Researcher: The target is the C-type lectin domain of bovine mannose-binding protein C: VGKKAFFTNGKKMPFNEVKTLCAQFQGRVATPMNAEENRALKDLVTEEAFLGITDQETEGKFVDLTGKGVTYQNWNDGEPNNASPGEHCVTLLSDGTWNDIACSASFLTVCE

The starting antibody Fv is: VH: EVQLVQSGAEVKKPGSSVKVSCKASGGNFRYLEISWVRQAPGQGLEWMGGIILLFGTINYAQKFQGRVTITADESTSTAYMELSSLRSEDTAVYYCARDPFRFVLIGDDEASWGQGTLVTVSS VL: NFMLTQPHSVSESPGKTVTISCTRSSGSIGSSYVYWYQQRPGSAPTTVIYRNSNRQSGVPDRFSGSIDSSSNSASLTISGLKTEDEADYYCQSLDSSTEAEVFGGGTKLTVL

The two are predicted to dock like this:
Amino acid sequence: VGKKAFFTNGKKMPFNEVKTLCAQFQGRVATPMNAEENRALKDLVTEEAFLGITDQETEGKFVDLTGKGVTYQNWNDGEPNNASPGEHCVTLLSDGTWNDIACSASFLTVCE
Amino acid sequence: EVQLVQSGAEVKKPGSSVKVSCKASGGNFRYLEISWVRQAPGQGLEWMGGIILLFGTINYAQKFQGRVTITADESTSTAYMELSSLRSEDTAVYYCARDPFRFVLIGDDEASWGQGTLVTVSS
Amino acid sequence: NFMLTQPHSVSESPGKTVTISCTRSSGSIGSSYVYWYQQRPGSAPTTVIYRNSNRQSGVPDRFSGSIDSSSNSASLTISGLKTEDEADYYCQSLDSSTEAEVFGGGTKLTVL
């Protein structure tokens, strides 16, 4: 990618609504592919935000929104922990690390 | 690096309108967040409104609602601010600025200010 | 709706350190990013700090920005003061509820 842009409208929504909004801008939920992109996302957001990474199809197998396995990962210590059923979505925490969480919870919208 | 170049100074009579242009170069205009800010003589900076091309949204400061119109032309990478019903209190330097509040471009994420456009309203 | 309050003026000797405060009247200072601008007499403003603490390209590292949630304020700190630092300094933040940008009233820095 030449120059990737991340953007936010500042609103918190459940994951499916985040996906829909990003599609309206002809984009998708932000998915960092390397440390530089993850750092840029961390610097853009002021609160926990959904990433375009889920294990909704196969529990424990996190993929991007095209269904491909993620190669870059920045999980928080002990994550993903599978401790709660239904934690199929991924968020970016304020320190730039990732956490698995329920897709029905509401977090910041960030698109690419 | 995004650079913003504004149109030249204008002298206007009360009751008329002024339209200031702000041409952007260097970067992708579609991903810019362009704000209009004015500064009356001896005063601080005052936000007038802004445009976000990707979202198709325009926001106006409440003080200027109804008098200010912000537009953009993607084909020329130019934003415009038009202020109508001019009064002597509108004498100020008008700036455009790129503020990346809601966007991050990888490798190109710095703010920019235009050089300013003096608008003088006198009878 | 909130206001950003800055001291009207500050002064300090060359080589010393000055801190300019920017206090948010309601809501959390951390809910949106703070920007800092320098304006020399007769000139357009230029950006010094973006997104709380990042220096604009070409800005000396003696300029730094920070956020203090306990005082609900942002600060611009300039160490090793030089006479060329004499200028007006403005903070700015976004009011996400109204989508309005809010400027502080400005601070005149005098280097004696």

Where do they meet?

Modeller: Numbering runs sequentially along each chain, with HC and LC marking the antibody's heavy and light chains. CDR-H3 forms backbone hydrogen bonds with target Lys4, Phe6 and Thr8, while CDR-H2 covers target Phe7 and Phe25. CDR-L1 meets the end of a target helix, around Asp43 to Thr46. These structures and every effect on binding come from computation, not experiment.

Researcher: Good or bad for binding: HC tyrosine 31 to valine with LC serine 32 to tryptophan?

Modeller: Bad, by prediction. HC Tyr31 rests on target Ala5, whereas LC Ser32 has no consistent contact. The variant cannot be placed reliably, so either the lost ring or the added bulk could be responsible.

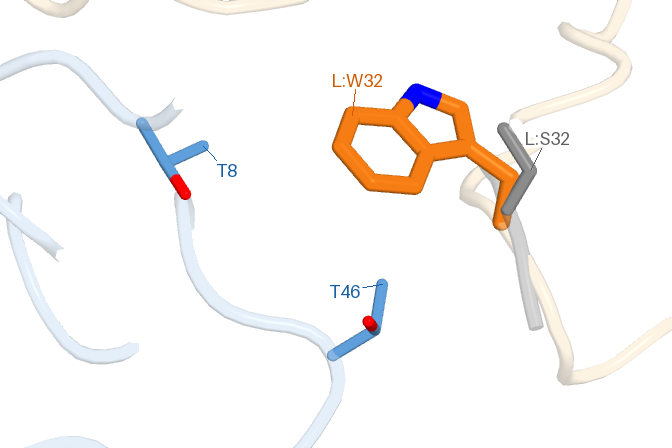
LC serine 32 to tryptophan near target Thr8 and Thr46, with the old side chain gray, the new one orange and target residues blue. In every panel, a dashed line is a polar contact in that particular model; the text goes by what most predictions agree on, which may be fewer bonds.

Researcher: Is HC leucine 54 to aspartate with HC phenylalanine 55 to aspartate likely to make the antibody stickier?

Modeller: No, it is predicted to be far less sticky. Both original residues lie against target Phe7, and HC Phe55 also reaches target Phe25. No dependable pose emerges, plausibly because burying two charges against aromatic rings is costly.

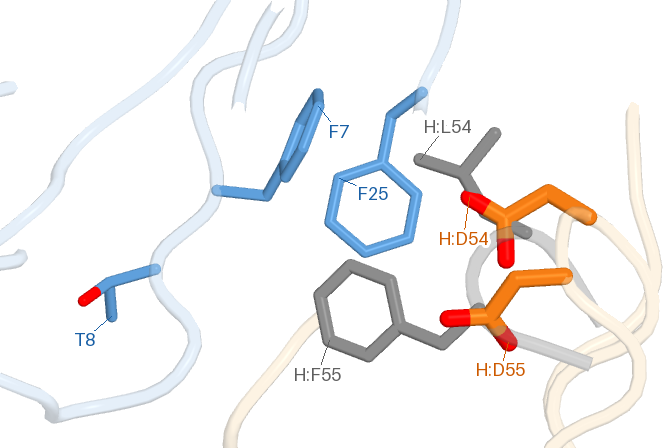
HC leucine 54 and phenylalanine 55 to aspartate, overlaid on the earlier pose beside target Phe7 and Phe25.

Researcher: Would you expect LC serine 32 to threonine to destabilise the complex?

Modeller: No, modelled stability stays about the same. Neither residue engages the target steadily, so the extra methyl group seems to matter little. Serine stays.

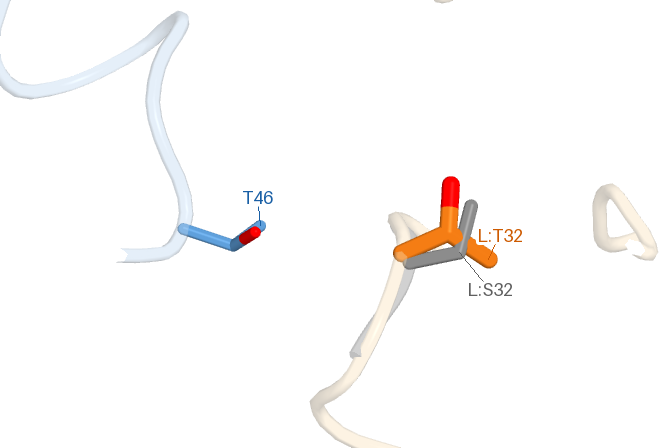
LC serine 32 to threonine near target Thr46.

Researcher: Would HC leucine 54 to phenylalanine give me a better binder?

Modeller: No, a worse one is predicted. Leucine sits against target Phe7, and with phenylalanine the binding geometry becomes uncertain. Both are hydrophobic, which suggests that shape matters here too.

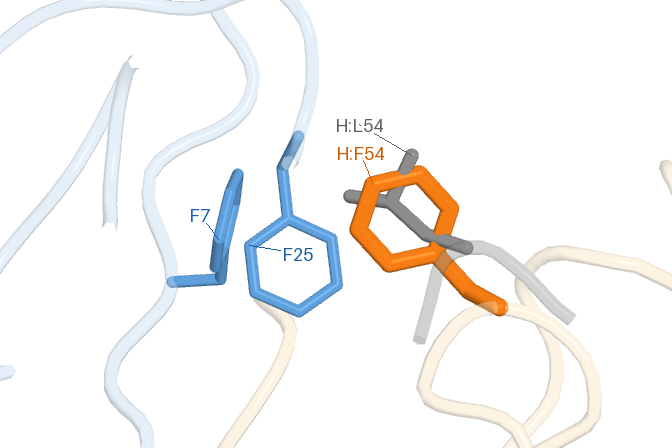
HC leucine 54 to phenylalanine near target Phe7 and Phe25.

Researcher: Is HC arginine 102 to histidine good or bad for binding?

Modeller: Good, in the predictions, and this variant becomes the working design. The backbone hydrogen bond to target Thr8 persists, and histidine also packs against that residue. A ring may suit this spot better than a long, flexible cation.

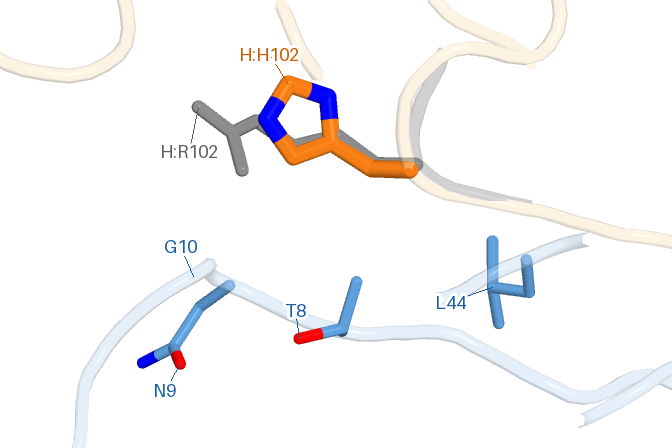
HC arginine 102 to histidine near target Thr8 and Asn9.

Researcher: Is HC histidine 102 to tyrosine likely to make it stickier?

Modeller: No, predicted binding is about unchanged, so histidine stays. Tyrosine keeps the backbone bond but loses the packing on target Thr8, and LC Arg51 loses a contact with target Asp43. That packing alone therefore seems unlikely to explain histidine's advantage over arginine.

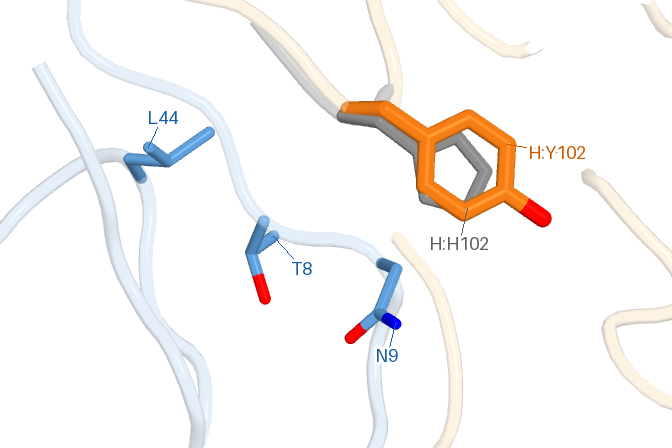
HC histidine 102 to tyrosine near target Thr8 and Asn9.

Researcher: Would HC histidine 102 to glutamine with HC valine 104 to tryptophan destabilise the complex?

Modeller: Yes, severe destabilisation is predicted. Both positions normally bond to the target's backbone, and HC Val104 nestles among target Phe6, Ala40 and Leu44. Tryptophan may overfill that space, but the variant has no trustworthy pose and glutamine could contribute.

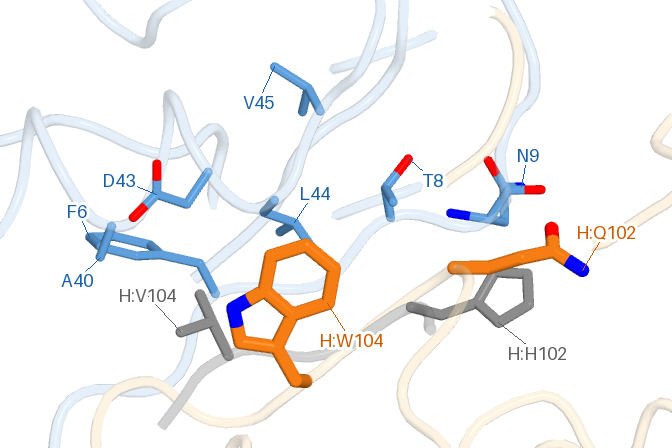
HC histidine 102 to glutamine and valine 104 to tryptophan, overlaid on the earlier pose beside target Phe6, Thr8 and Leu44.

Researcher: Would ordering HC arginine 30 to glycine get me a better binder?

Modeller: No, the expected result is worse. Neither residue holds a target contact, so direct contacts do not explain it. LC Arg51 leaves target Asp43, but that also happens without penalty with HC Tyr102.

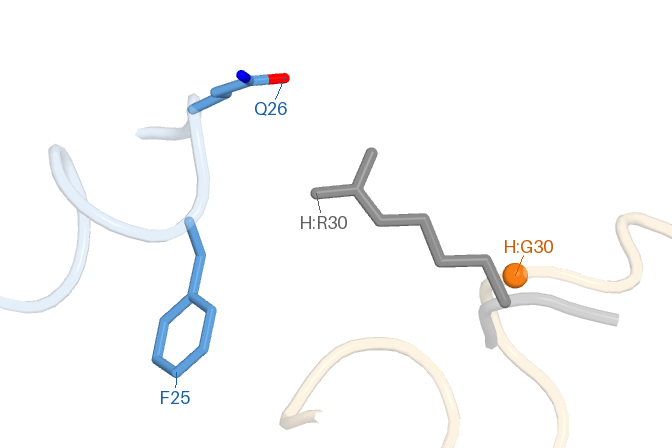
HC arginine 30 to glycine near target Phe25 and Gln26.

Researcher: Good or bad: HC phenylalanine 103 to tryptophan with HC isoleucine 106 to arginine?

Modeller: Very bad for predicted binding. HC Phe103 leans on target Phe7, and HC Ile106 fits against target Lys4, Phe6, Glu36 and Glu37. The variant's placement is unresolved; either larger side chain might disrupt the loop's fit.

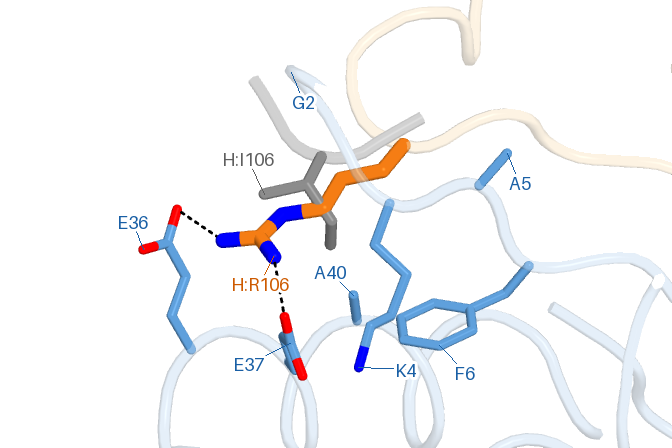
HC isoleucine 106 to arginine near target Lys4, Phe6, Glu36 and Glu37.

Researcher: Is HC valine 104 to aspartate likely to add stickiness?

Modeller: No, it is modelled as less sticky. Aspartate keeps the backbone bond to target Phe6 and still touches target Ala40 and Leu44, but no longer packs against Phe6. A carboxylate probably pays to shed water in these nonpolar surroundings.

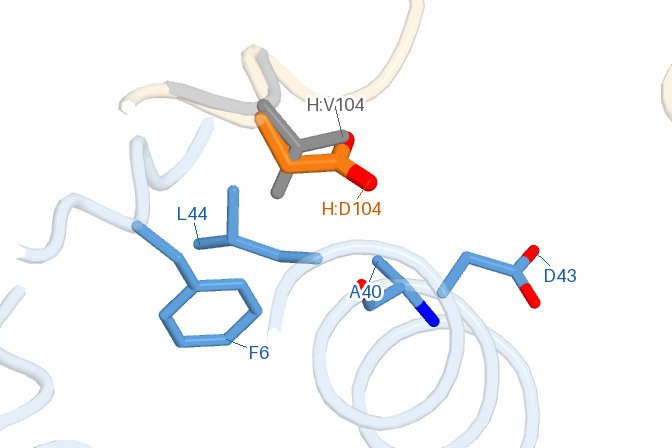
HC valine 104 to aspartate near target Phe6, Ala40 and Leu44.

Researcher: Would you expect HC phenylalanine 103 to leucine to weaken the complex?

Modeller: Yes, the computed complex is less stable. Leucine still meets target Phe7, but HC Tyr31 loses target Ala5, while LC Ser31 gains a backbone hydrogen bond to target Thr46. The interface seems to shift, with no clear cause for the decline.

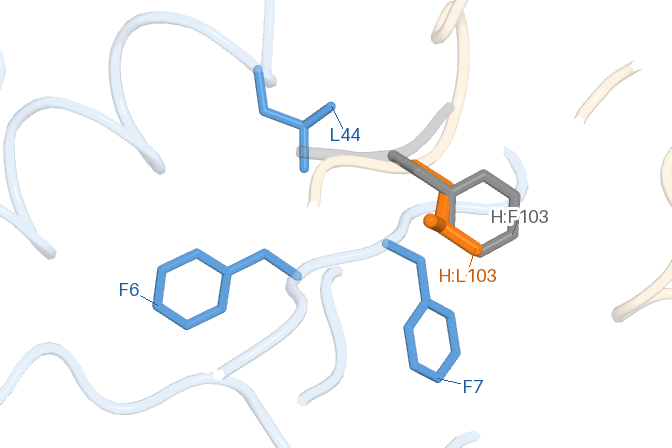
HC phenylalanine 103 to leucine near target Phe6 and Phe7.

Researcher: Would LC tyrosine 33 to histidine give me a better binder?

Modeller: Yes, a better one is predicted, and it joins the working design. Tyrosine hydrogen-bonds to the backbone of target Asp43 and Val45. Histidine keeps the Asp43 bond and packs more narrowly, on target Leu44 and Thr46. The smaller ring may fit the helix end more comfortably, though the contacts alone do not explain the gain.

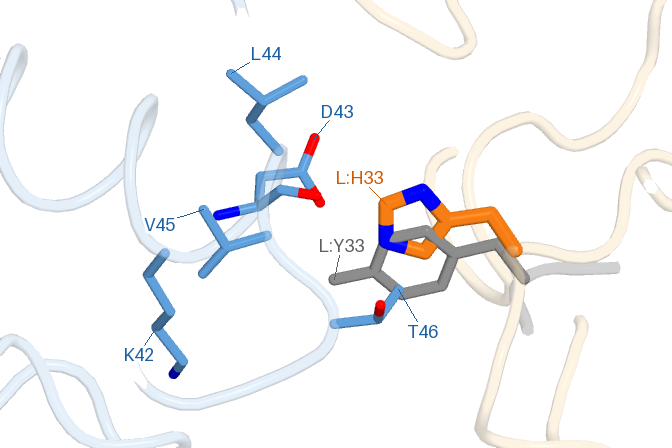
LC tyrosine 33 to histidine near target Asp43, Leu44 and Thr46.

Researcher: Good or bad for binding: HC phenylalanine 103 to isoleucine with HC valine 104 to alanine?

Modeller: Good, as modelled, and both are carried forward. Isoleucine retains contact with target Phe7. Alanine keeps the backbone bond to target Phe6 but packs only on target Leu44, where LC His33 trades packing for a hydrogen bond to the backbone. Smaller side chains may let the loop settle, but neither substitution can be credited alone.

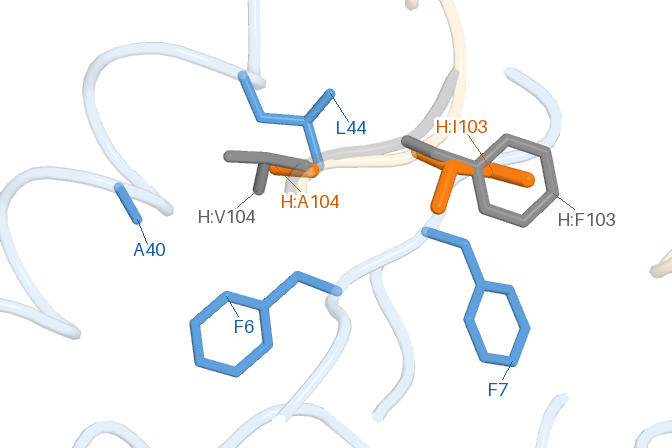
HC phenylalanine 103 to isoleucine and valine 104 to alanine near target Phe6, Phe7 and Leu44.

Researcher: Is HC isoleucine 106 to aspartate likely to make it stickier?

Modeller: No, weaker binding is expected. Isoleucine's packing and its backbone bond to target Lys4 disappear. Aspartate lies close to target Glu36, where like charges probably repel.

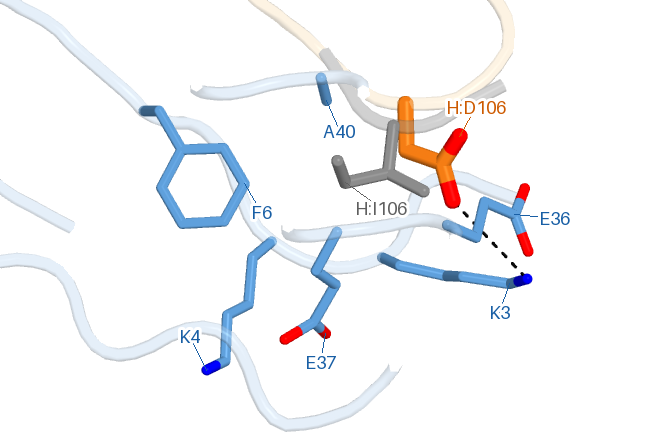
HC isoleucine 106 to aspartate near target Lys4, Glu36 and Glu37.

Researcher: Would HC isoleucine 103 to glycine with HC aspartate 108 to glutamine destabilise the complex?

Modeller: Yes, the predicted loss is large. Glycine only grazes target Phe7, which HC Tyr31 now contacts, and glutamine loses aspartate's faint contact with target Lys3. Lost packing, a looser loop or the removed charge could each contribute.

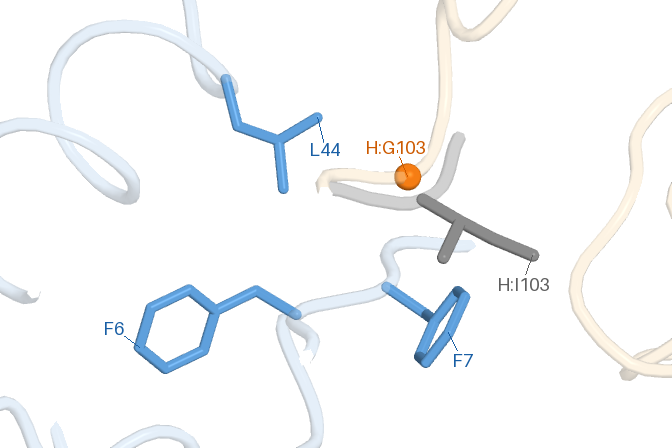
HC isoleucine 103 to glycine near target Phe6, Phe7 and Leu44.

Researcher: Would ordering HC proline 100 to leucine with HC leucine 105 to valine improve on what I have?

Modeller: Yes, it is predicted to bind better, and both enter the working design. HC Leu100 brushes target Leu44, whereas proline has no stable contact. HC Val105 exchanges packing on target Ala5 for light contact along Lys3 to Ala5, and LC His33 regains packing on target Leu44. These modest changes leave the cause unclear.

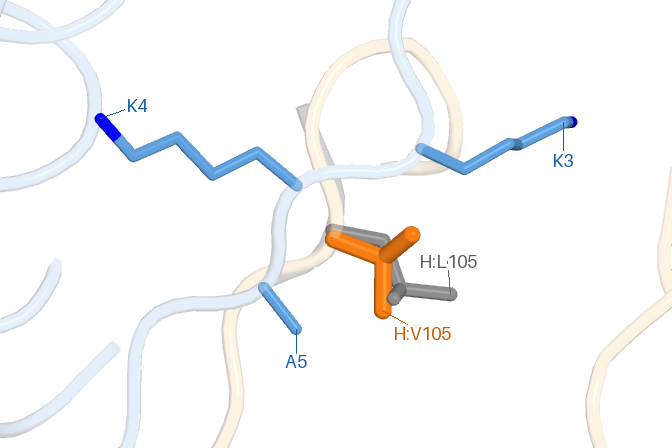
HC leucine 105 to valine near target Lys3, Lys4 and Ala5.

Researcher: Good or bad: HC phenylalanine 55 to threonine with HC isoleucine 106 to lysine?

Modeller: Very bad, by prediction. Threonine still touches target Phe7 and Phe25 but loses Thr8 and Asn9. Lysine forms a salt bridge with target Glu36, yet gives up the backbone bond to target Lys4 and most of isoleucine's packing. The charge pair apparently cannot repay the combined losses.

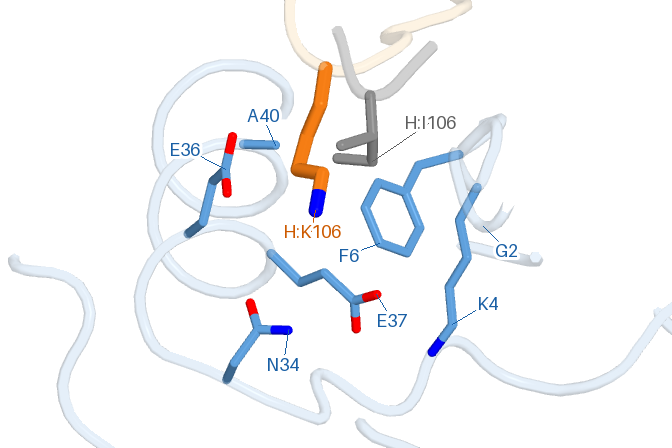
HC isoleucine 106 to lysine near target Lys4, Phe6 and Glu36.

Researcher: Which design comes out best overall?

Modeller: The one with HC Leu100, His102, Ile103, Ala104 and Val105 plus LC His33, predicted to bind far better than the start: VH: EVQLVQSGAEVKKPGSSVKVSCKASGGNFRYLEISWVRQAPGQGLEWMGGIILLFGTINYAQKFQGRVTITADESTSTAYMELSSLRSEDTAVYYCARDLFHIAVIGDDEASWGQGTLVTVSS VL: NFMLTQPHSVSESPGKTVTISCTRSSGSIGSSHVYWYQQRPGSAPTTVIYRNSNRQSGVPDRFSGSIDSSSNSASLTISGLKTEDEADYYCQSLDSSTEAEVFGGGTKLTVL

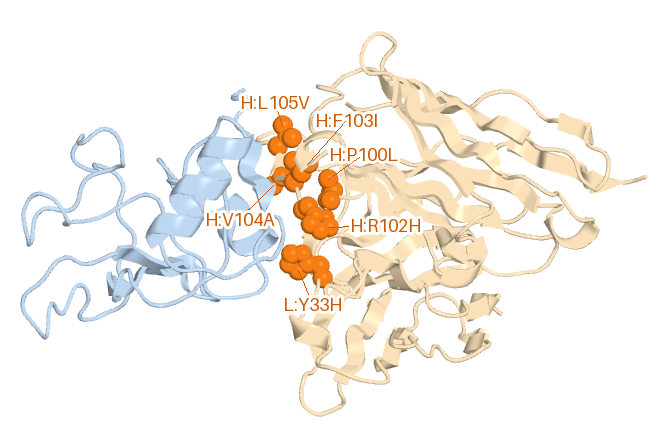
The whole final complex, with the target pale blue, the binder pale orange and side chains that differ from the start as orange spheres.

Researcher: What does this target want from a binder?

Modeller: The predictions favor backbone pairing of HC positions 102, 104 and 106 with target Thr8, Phe6 and Lys4. The preferred side chains are histidine or tyrosine at HC 102, something small and nonpolar at HC 104, and isoleucine at HC 106. HC Ile103 with Ala104, and HC Leu100 with Val105, are supported only as pairs. Alongside, they favor hydrophobic HC Leu54 and Phe55 over the target's Phe7 and Phe25 patch, HC Tyr31 on target Ala5, and LC His33 and Arg51 at target Asp43 and Leu44.

They disfavor aspartate at HC 104 or 106, phenylalanine at HC 54, leucine alone at HC 103 and glycine at HC 30. Paired substitutions that put charges on the aromatic patch, tryptophan or glycine in the middle of CDR-H3, or a cation at HC 106 fare especially poorly.